Designing a nanobody against a bacterial N-acetyltransferase domain

The target is a bacterial protein containing an N-acetyltransferase domain. Its site spans an N-terminal strand and loop, a second strand and parts of three helices.

Target sequence: MLKIRPEALTDIPAIHHVHSLAFGRVNEADLVDALRRVGTLTISLVAVQAQRVVGHIAFSPVTIVSDTAAVEAIGLASMAVLPDYQRQGIGSQLVQAGLATCGKTR

Starting nanobody: QVQLVESGGGLVQAGGSLRLSCAASGYTDSINGMGWYRQAPGKERELVAGIEFDDGDIYYADSVKGRFTISRDNAKNTVYLQMNSLKPEDTAVYYCAAGVVTLFTRYYWGQGTQVTVSS

Computed backbone of the complex, before any changes:
Amino acid sequence: MLKIRPEALTDIPAIHHVHSLAFGRVNEADLVDALRRVGTLTISLVAVQAQRVVGHIAFSPVTIVSDTAAVEAIGLASMAVLPDYQRQGIGSQLVQAGLATCGKTR
Amino acid sequence: QVQLVESGGGLVQAGGSLRLSCAASGYTDSINGMGWYRQAPGKERELVAGIEFDDGDIYYADSVKGRFTISRDNAKNTVYLQMNSLKPEDTAVYYCAAGVVTLFTRYYWGQGTQVTVSS
């Protein structure tokens, strides 16, 4: 049974692993760690199946600047699902949960 | 906000032991886990051990498994790191960390405590 919840401190190495495997490189995993380190990892959710982190989604602050205003918003920083768990709707569930959480910030 | 106070660092000979403690105060109701990072000179901070408050899940870095034990005082937001069989490679500043989740995810850090292991 898939569960989506906020990250816990003990998930941090597993989150790095999920992004590293999904992208085949460490860049996105390192980005998530960097956002956490500087305090801009605004929303961070894990997808857990059988006590294993199989997916993750991260949101961070962005400023949208126009000629008339600067608007503070929350943007998608990274999302990953372990290769063996892809195409099972986990990514869509992470996005839906992340957007629902963003809606609550209003 | 959350304040974290570490104690227990110091100088010890290789093979020795130290016990670190970290007490959280302030708005602690949303803490979902606490743990220890360390930073050796010229390196990035690395997670050494952590404990999740919701289900009690524990993480150890491979380099410390079998030597370090993290524990939590259930009546307090205090965690401990028992460090046994210390090696010179364990020399670092050790930082307590707390994860706070409300609508947002946020981490708080202590000031750090120096651990020096002499050969």

Nothing here is measured: structures and effects on binding are all model predictions. Numbering is sequential along each chain. Each mutant edits the working design, the best binder so far.

Problem. Were the binder to carry V101→P in CDR3, how would it fare?

Solution. Likely worse. Valine rests against target P6, which proline only grazes. The ring may also constrain the loop unfavorably.

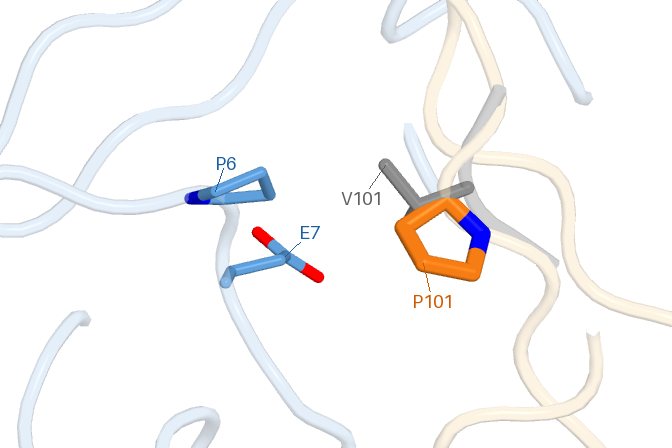
V101→P near target P6 and E7, with the old side chain gray, the new orange and target residues blue. Only one of the repeated predictions is pictured each time, with dashes for its possible hydrogen bonds; the discussion ignores those that don't recur across predictions.

Problem. Is I51→L, D57→F and Y107→S an upgrade?

Solution. No, a predicted downgrade. CDR2 residues 51 and 57 only skim target T10, whereas Y107 in CDR3 hydrogen-bonds to target E7 and nestles against L9, I12 and R36. The mutant cannot be placed reliably, but losing that ring is a plausible cause.

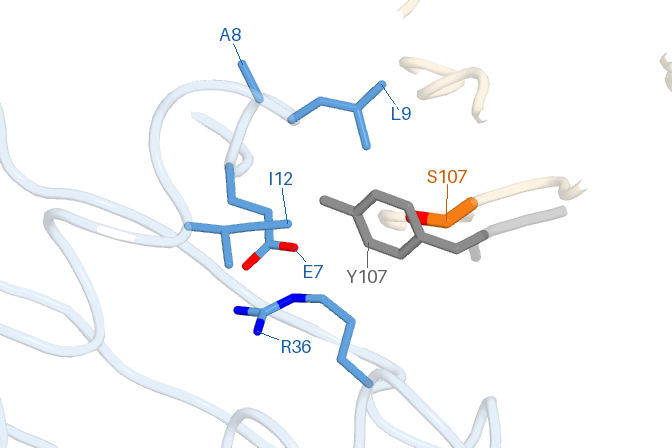
Y107→S near target E7, L9, I12 and R36.

Problem. Would Y107→R hurt the binder's grip?

Solution. Yes, predicted binding weakens greatly, leaving the pose uncertain. Arginine might pair with target E7, but probably cannot replace an aromatic ring against L9 and I12, and R36 may repel it.

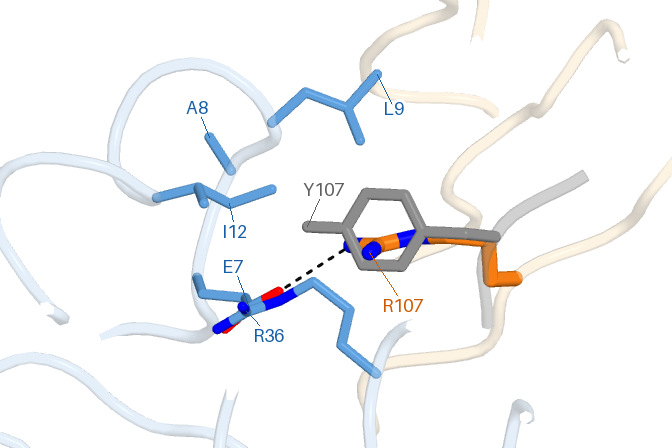
Y107→R near target E7, L9, I12 and R36.

Problem. How would the binder fare with G35→S, Y59→H and V101→I?

Solution. Likely far worse. Originally G35 in CDR1 brushes target L9, Y59 in CDR2 covers T10 and P13, and V101 meets P6. Without a dependable new pose, no single edit can be blamed.

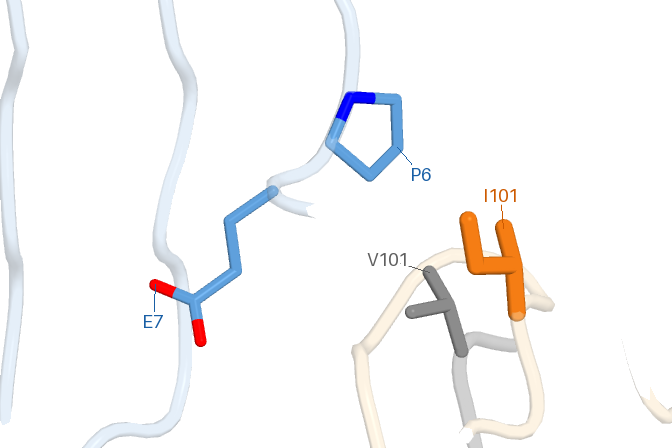
V101→I near target P6 and E7.

Problem. Is L103→I in CDR3 an upgrade?

Solution. Yes, a predicted upgrade, and it is kept. Both side chains lean on target K104. Elsewhere, binder E52 gains hydrogen bonds to target T10 and the L9 backbone, while binder N32 loses its bond to E7 and V101 leaves P6. A subtle reseating may explain the gain.

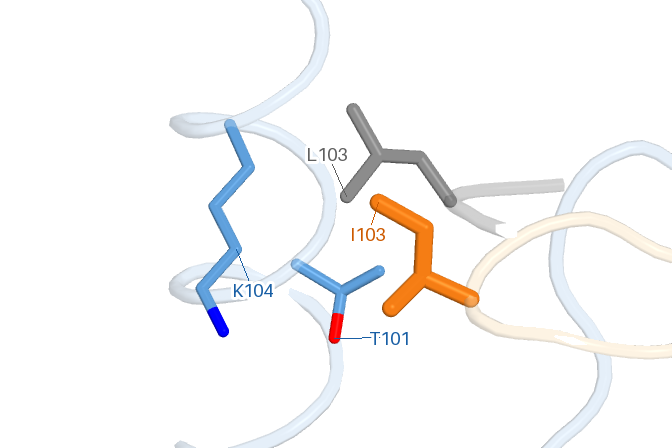
L103→I near target T101 and K104.

Problem. Would G33→A, I103→P and R106→K hurt the grip?

Solution. Yes, binding is expected to weaken. A33 in CDR1 gains contact with target A8 and L9, but P103 abandons K104, and neither residue at 106 holds the target. Binder E52 gains a salt bridge to target R5 yet loses its backbone bonds to L9 and T10. The losses apparently dominate.

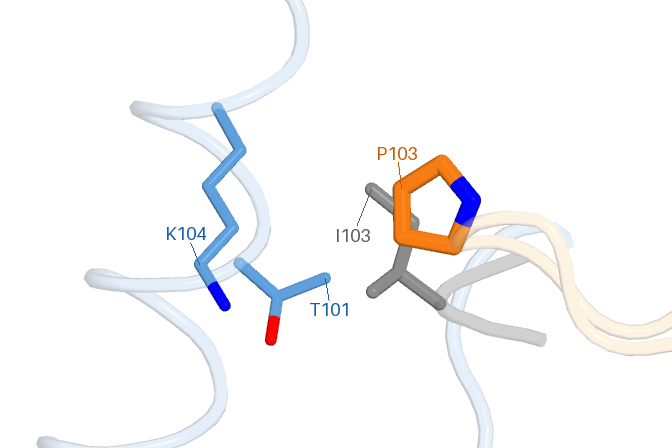
I103→P near target T101 and K104.

Problem. How would the binder fare with M34→S and V101→W?

Solution. Likely far worse. CDR1 position 34 skims target L9 either way. Valine meets target E7, while tryptophan spreads across E7, A8 and L9, and binder Y107 loses L9. The bulky ring may crowd out a more valuable contact.

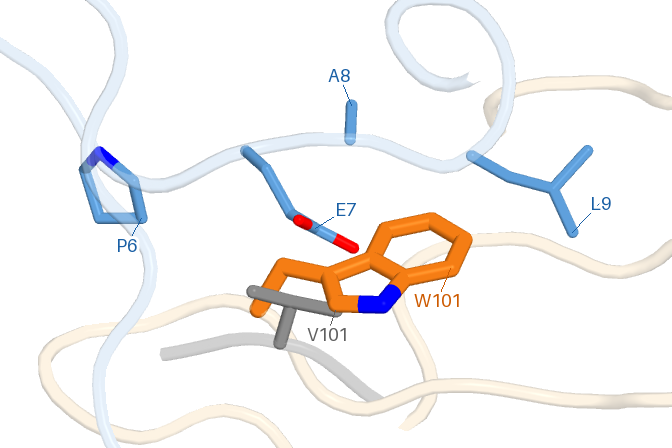
V101→W near target P6, E7, A8 and L9.

Problem. Is D57→L with G99→L an upgrade?

Solution. Yes, a predicted upgrade, and both carry forward. Position 57 still only brushes target T10. In CDR3, L99 settles against target A8 and L9, where glycine offered almost nothing. Binder V101 returns from E7 to P6, and W109 reaches target R37. Filling a hydrophobic gap is a plausible explanation, though neither edit is tried alone.

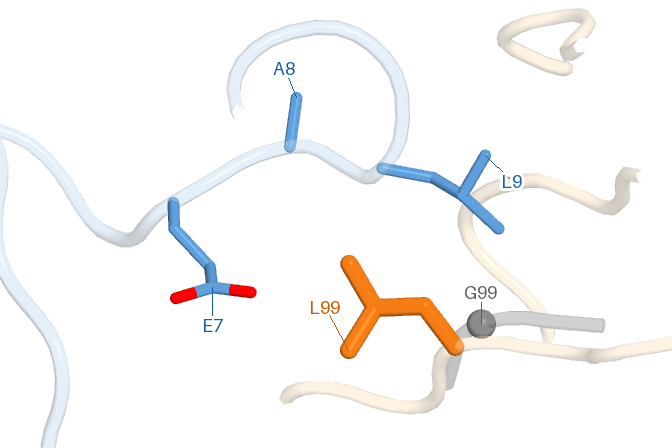
G99→L near target E7, A8 and L9.

Problem. Would G35→L with F104→S hurt the grip?

Solution. Yes, predicted binding falls sharply, with no trustworthy pose. Serine removes the CDR3 ring lying against target T42, I74 and T105, while leucine may overfill the space near L9.

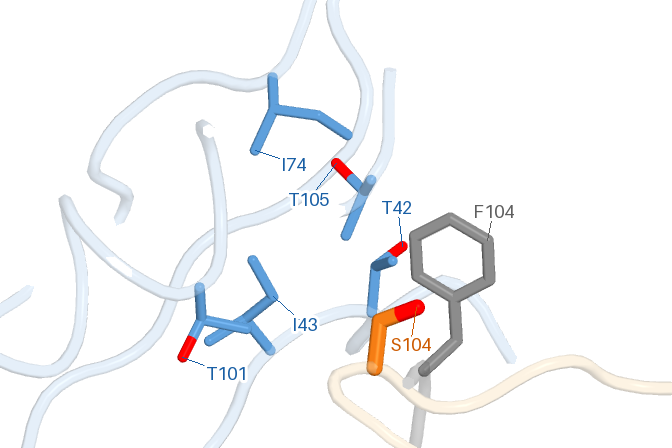
F104→S near target T42, I74 and T105.

Problem. How would the binder fare with G50→K and Y59→K in CDR2?

Solution. Likely far worse, and its placement is unresolved. G50 sits just off target L9 and T10, while Y59 covers T10 and P13. Long, charged lysines probably suit this uncharged patch poorly.

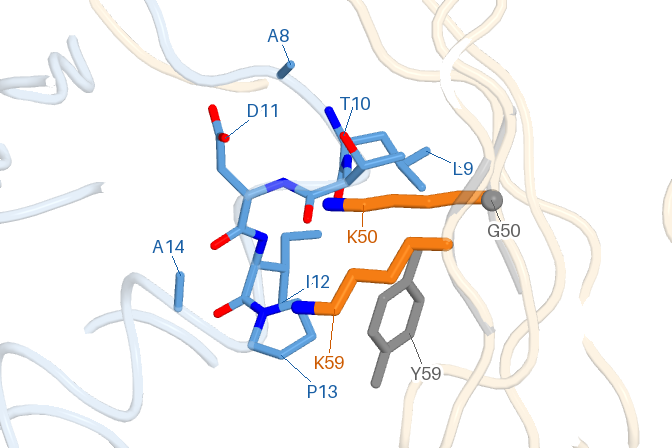
Y59→K and G50→K, laid onto the earlier pose, near target L9, T10 and P13.

Problem. Is E52→D, F104→Y and Y107→Q an upgrade?

Solution. No, a predicted downgrade. The shorter D52 in CDR2 retains the hydrogen bonds but loses target A8, and Y104 loses I74. Q107 keeps only target R36, surrendering E7, L9 and I12, which looks the costliest change.

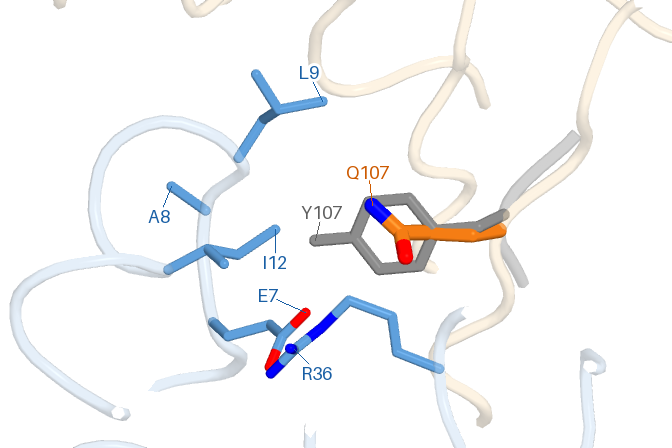
Y107→Q near target E7, L9, I12 and R36.

Problem. Would A97→Y with F104→L in CDR3 hurt the grip?

Solution. Yes, a large loss is predicted. Y97 presses on target L9, which alanine only skimmed, while binder L47 and Y107 both lose it. L104 trades target I74 for I43. Crowding around L9, the missing phenyl ring or both could be responsible.

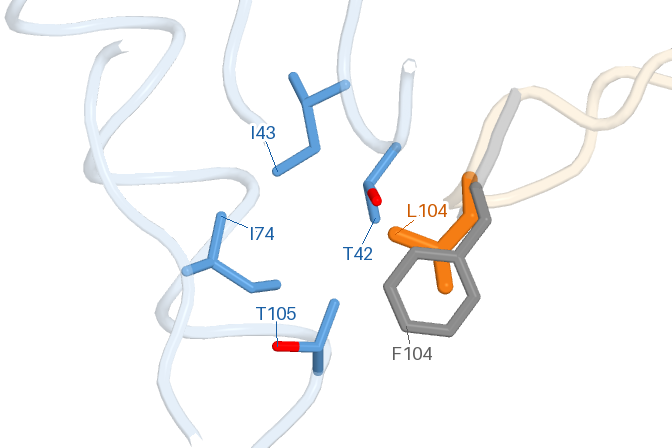
F104→L near target T42, I43, I74 and T105.

Problem. How would the binder fare with Y59→W, I103→E and T105→V?

Solution. Likely better, so all three stay. W59 covers target T10 and P13 as tyrosine did. E103 turns a now marginal contact into a salt bridge with target K104. V105 in CDR3 preserves the backbone hydrogen bond to target T42 and adds contact with L41, T42 and S44. Binder F104 also reaches target T101 and K104. Charge pairing and closer nonpolar packing may both contribute.

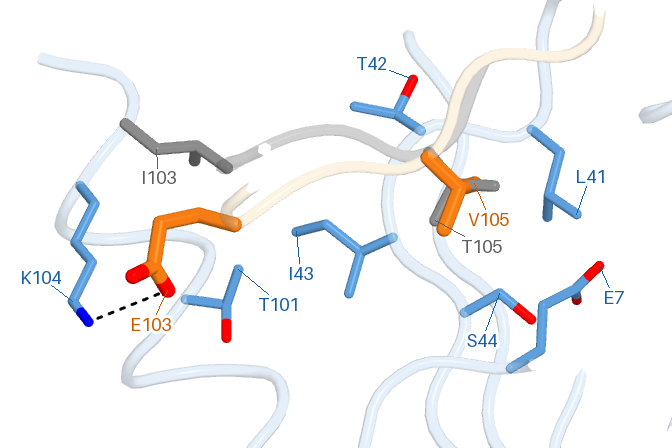
T105→V and I103→E near target L41, T42, S44 and K104.

Problem. Is I51→V, T102→V and Y107→R an upgrade?

Solution. No, a large predicted downgrade, without a reliable pose. Binder I51 and T102 only graze target T10 and P6, respectively. Y107→R is damaging alone, so losing tyrosine's hold on target E7, L9, I12 and R36 is again the likely cause.

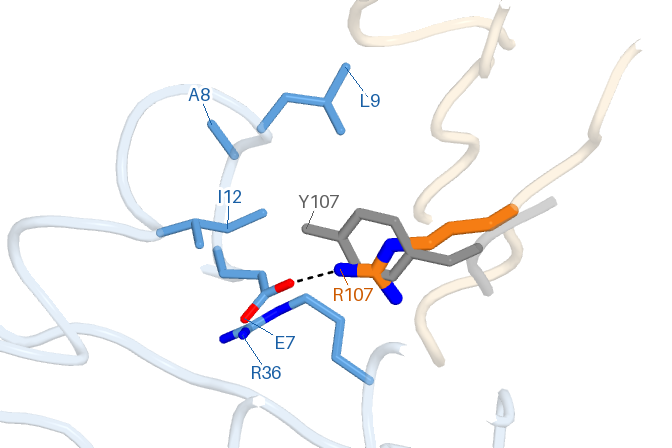
Y107→R near target E7, L9, I12 and R36.

Problem. Would G50→P with L57→V hurt the grip?

Solution. No, predicted binding holds about steady, and neither edit is kept. Faint contacts become firmer, P50 with target L9 and T10, and V57 with T10. However, binder L47, W59 and L99 lose L9, T10 and E7, respectively, so the changes seem to cancel.

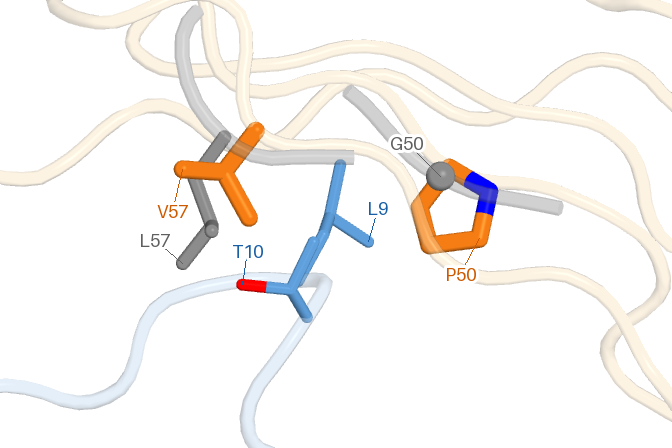
G50→P and L57→V near target L9 and T10.

Problem. How would the binder fare with G50→R?

Solution. Likely far worse, with no settled pose. The space beside target L9 and T10 accepts glycine or compact proline, but apparently not a long, charged side chain.

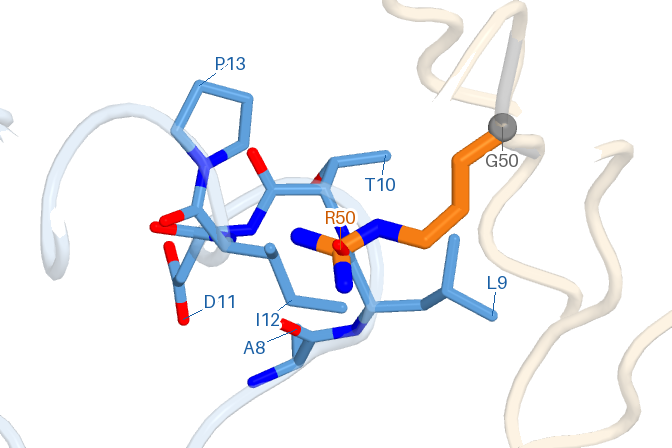
G50→R, laid onto the earlier pose, near target L9 and T10.

The best design carries D57→L, Y59→W, G99→L, L103→E (by way of isoleucine) and T105→V. It is predicted to bind far better than the start, with a confidently modelled interface.

Final nanobody: QVQLVESGGGLVQAGGSLRLSCAASGYTDSINGMGWYRQAPGKERELVAGIEFDDGLIWYADSVKGRFTISRDNAKNTVYLQMNSLKPEDTAVYYCAALVVTEFVRYYWGQGTQVTVSS

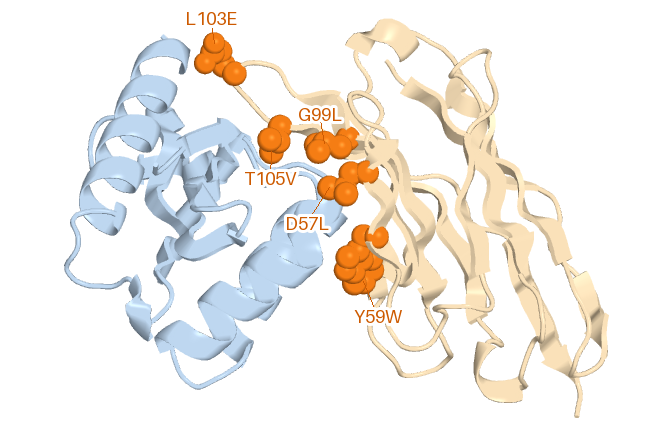
The final complex, with the target pale blue, the binder pale orange and side chains that differ from the start as orange spheres.

The predictions favor a snug, largely nonpolar surround for target L9, supplied by binder L47, L99 and especially Y107, which also hydrogen-bonds to E7. They favor a large aromatic at binder 59 over target T10 and P13, valine at 101 beside P6, and F104 with V105 along the T42 strand, although most of these preferences come from combined edits. Polar partners complete the interface: binder E52 bonds to target T10, and E44 and E103 pair with target R37 and K104.

They disfavor replacing Y107 or F104, putting proline at 101, placing long positive side chains at 50, and adding bulk that displaces existing contacts with target L9.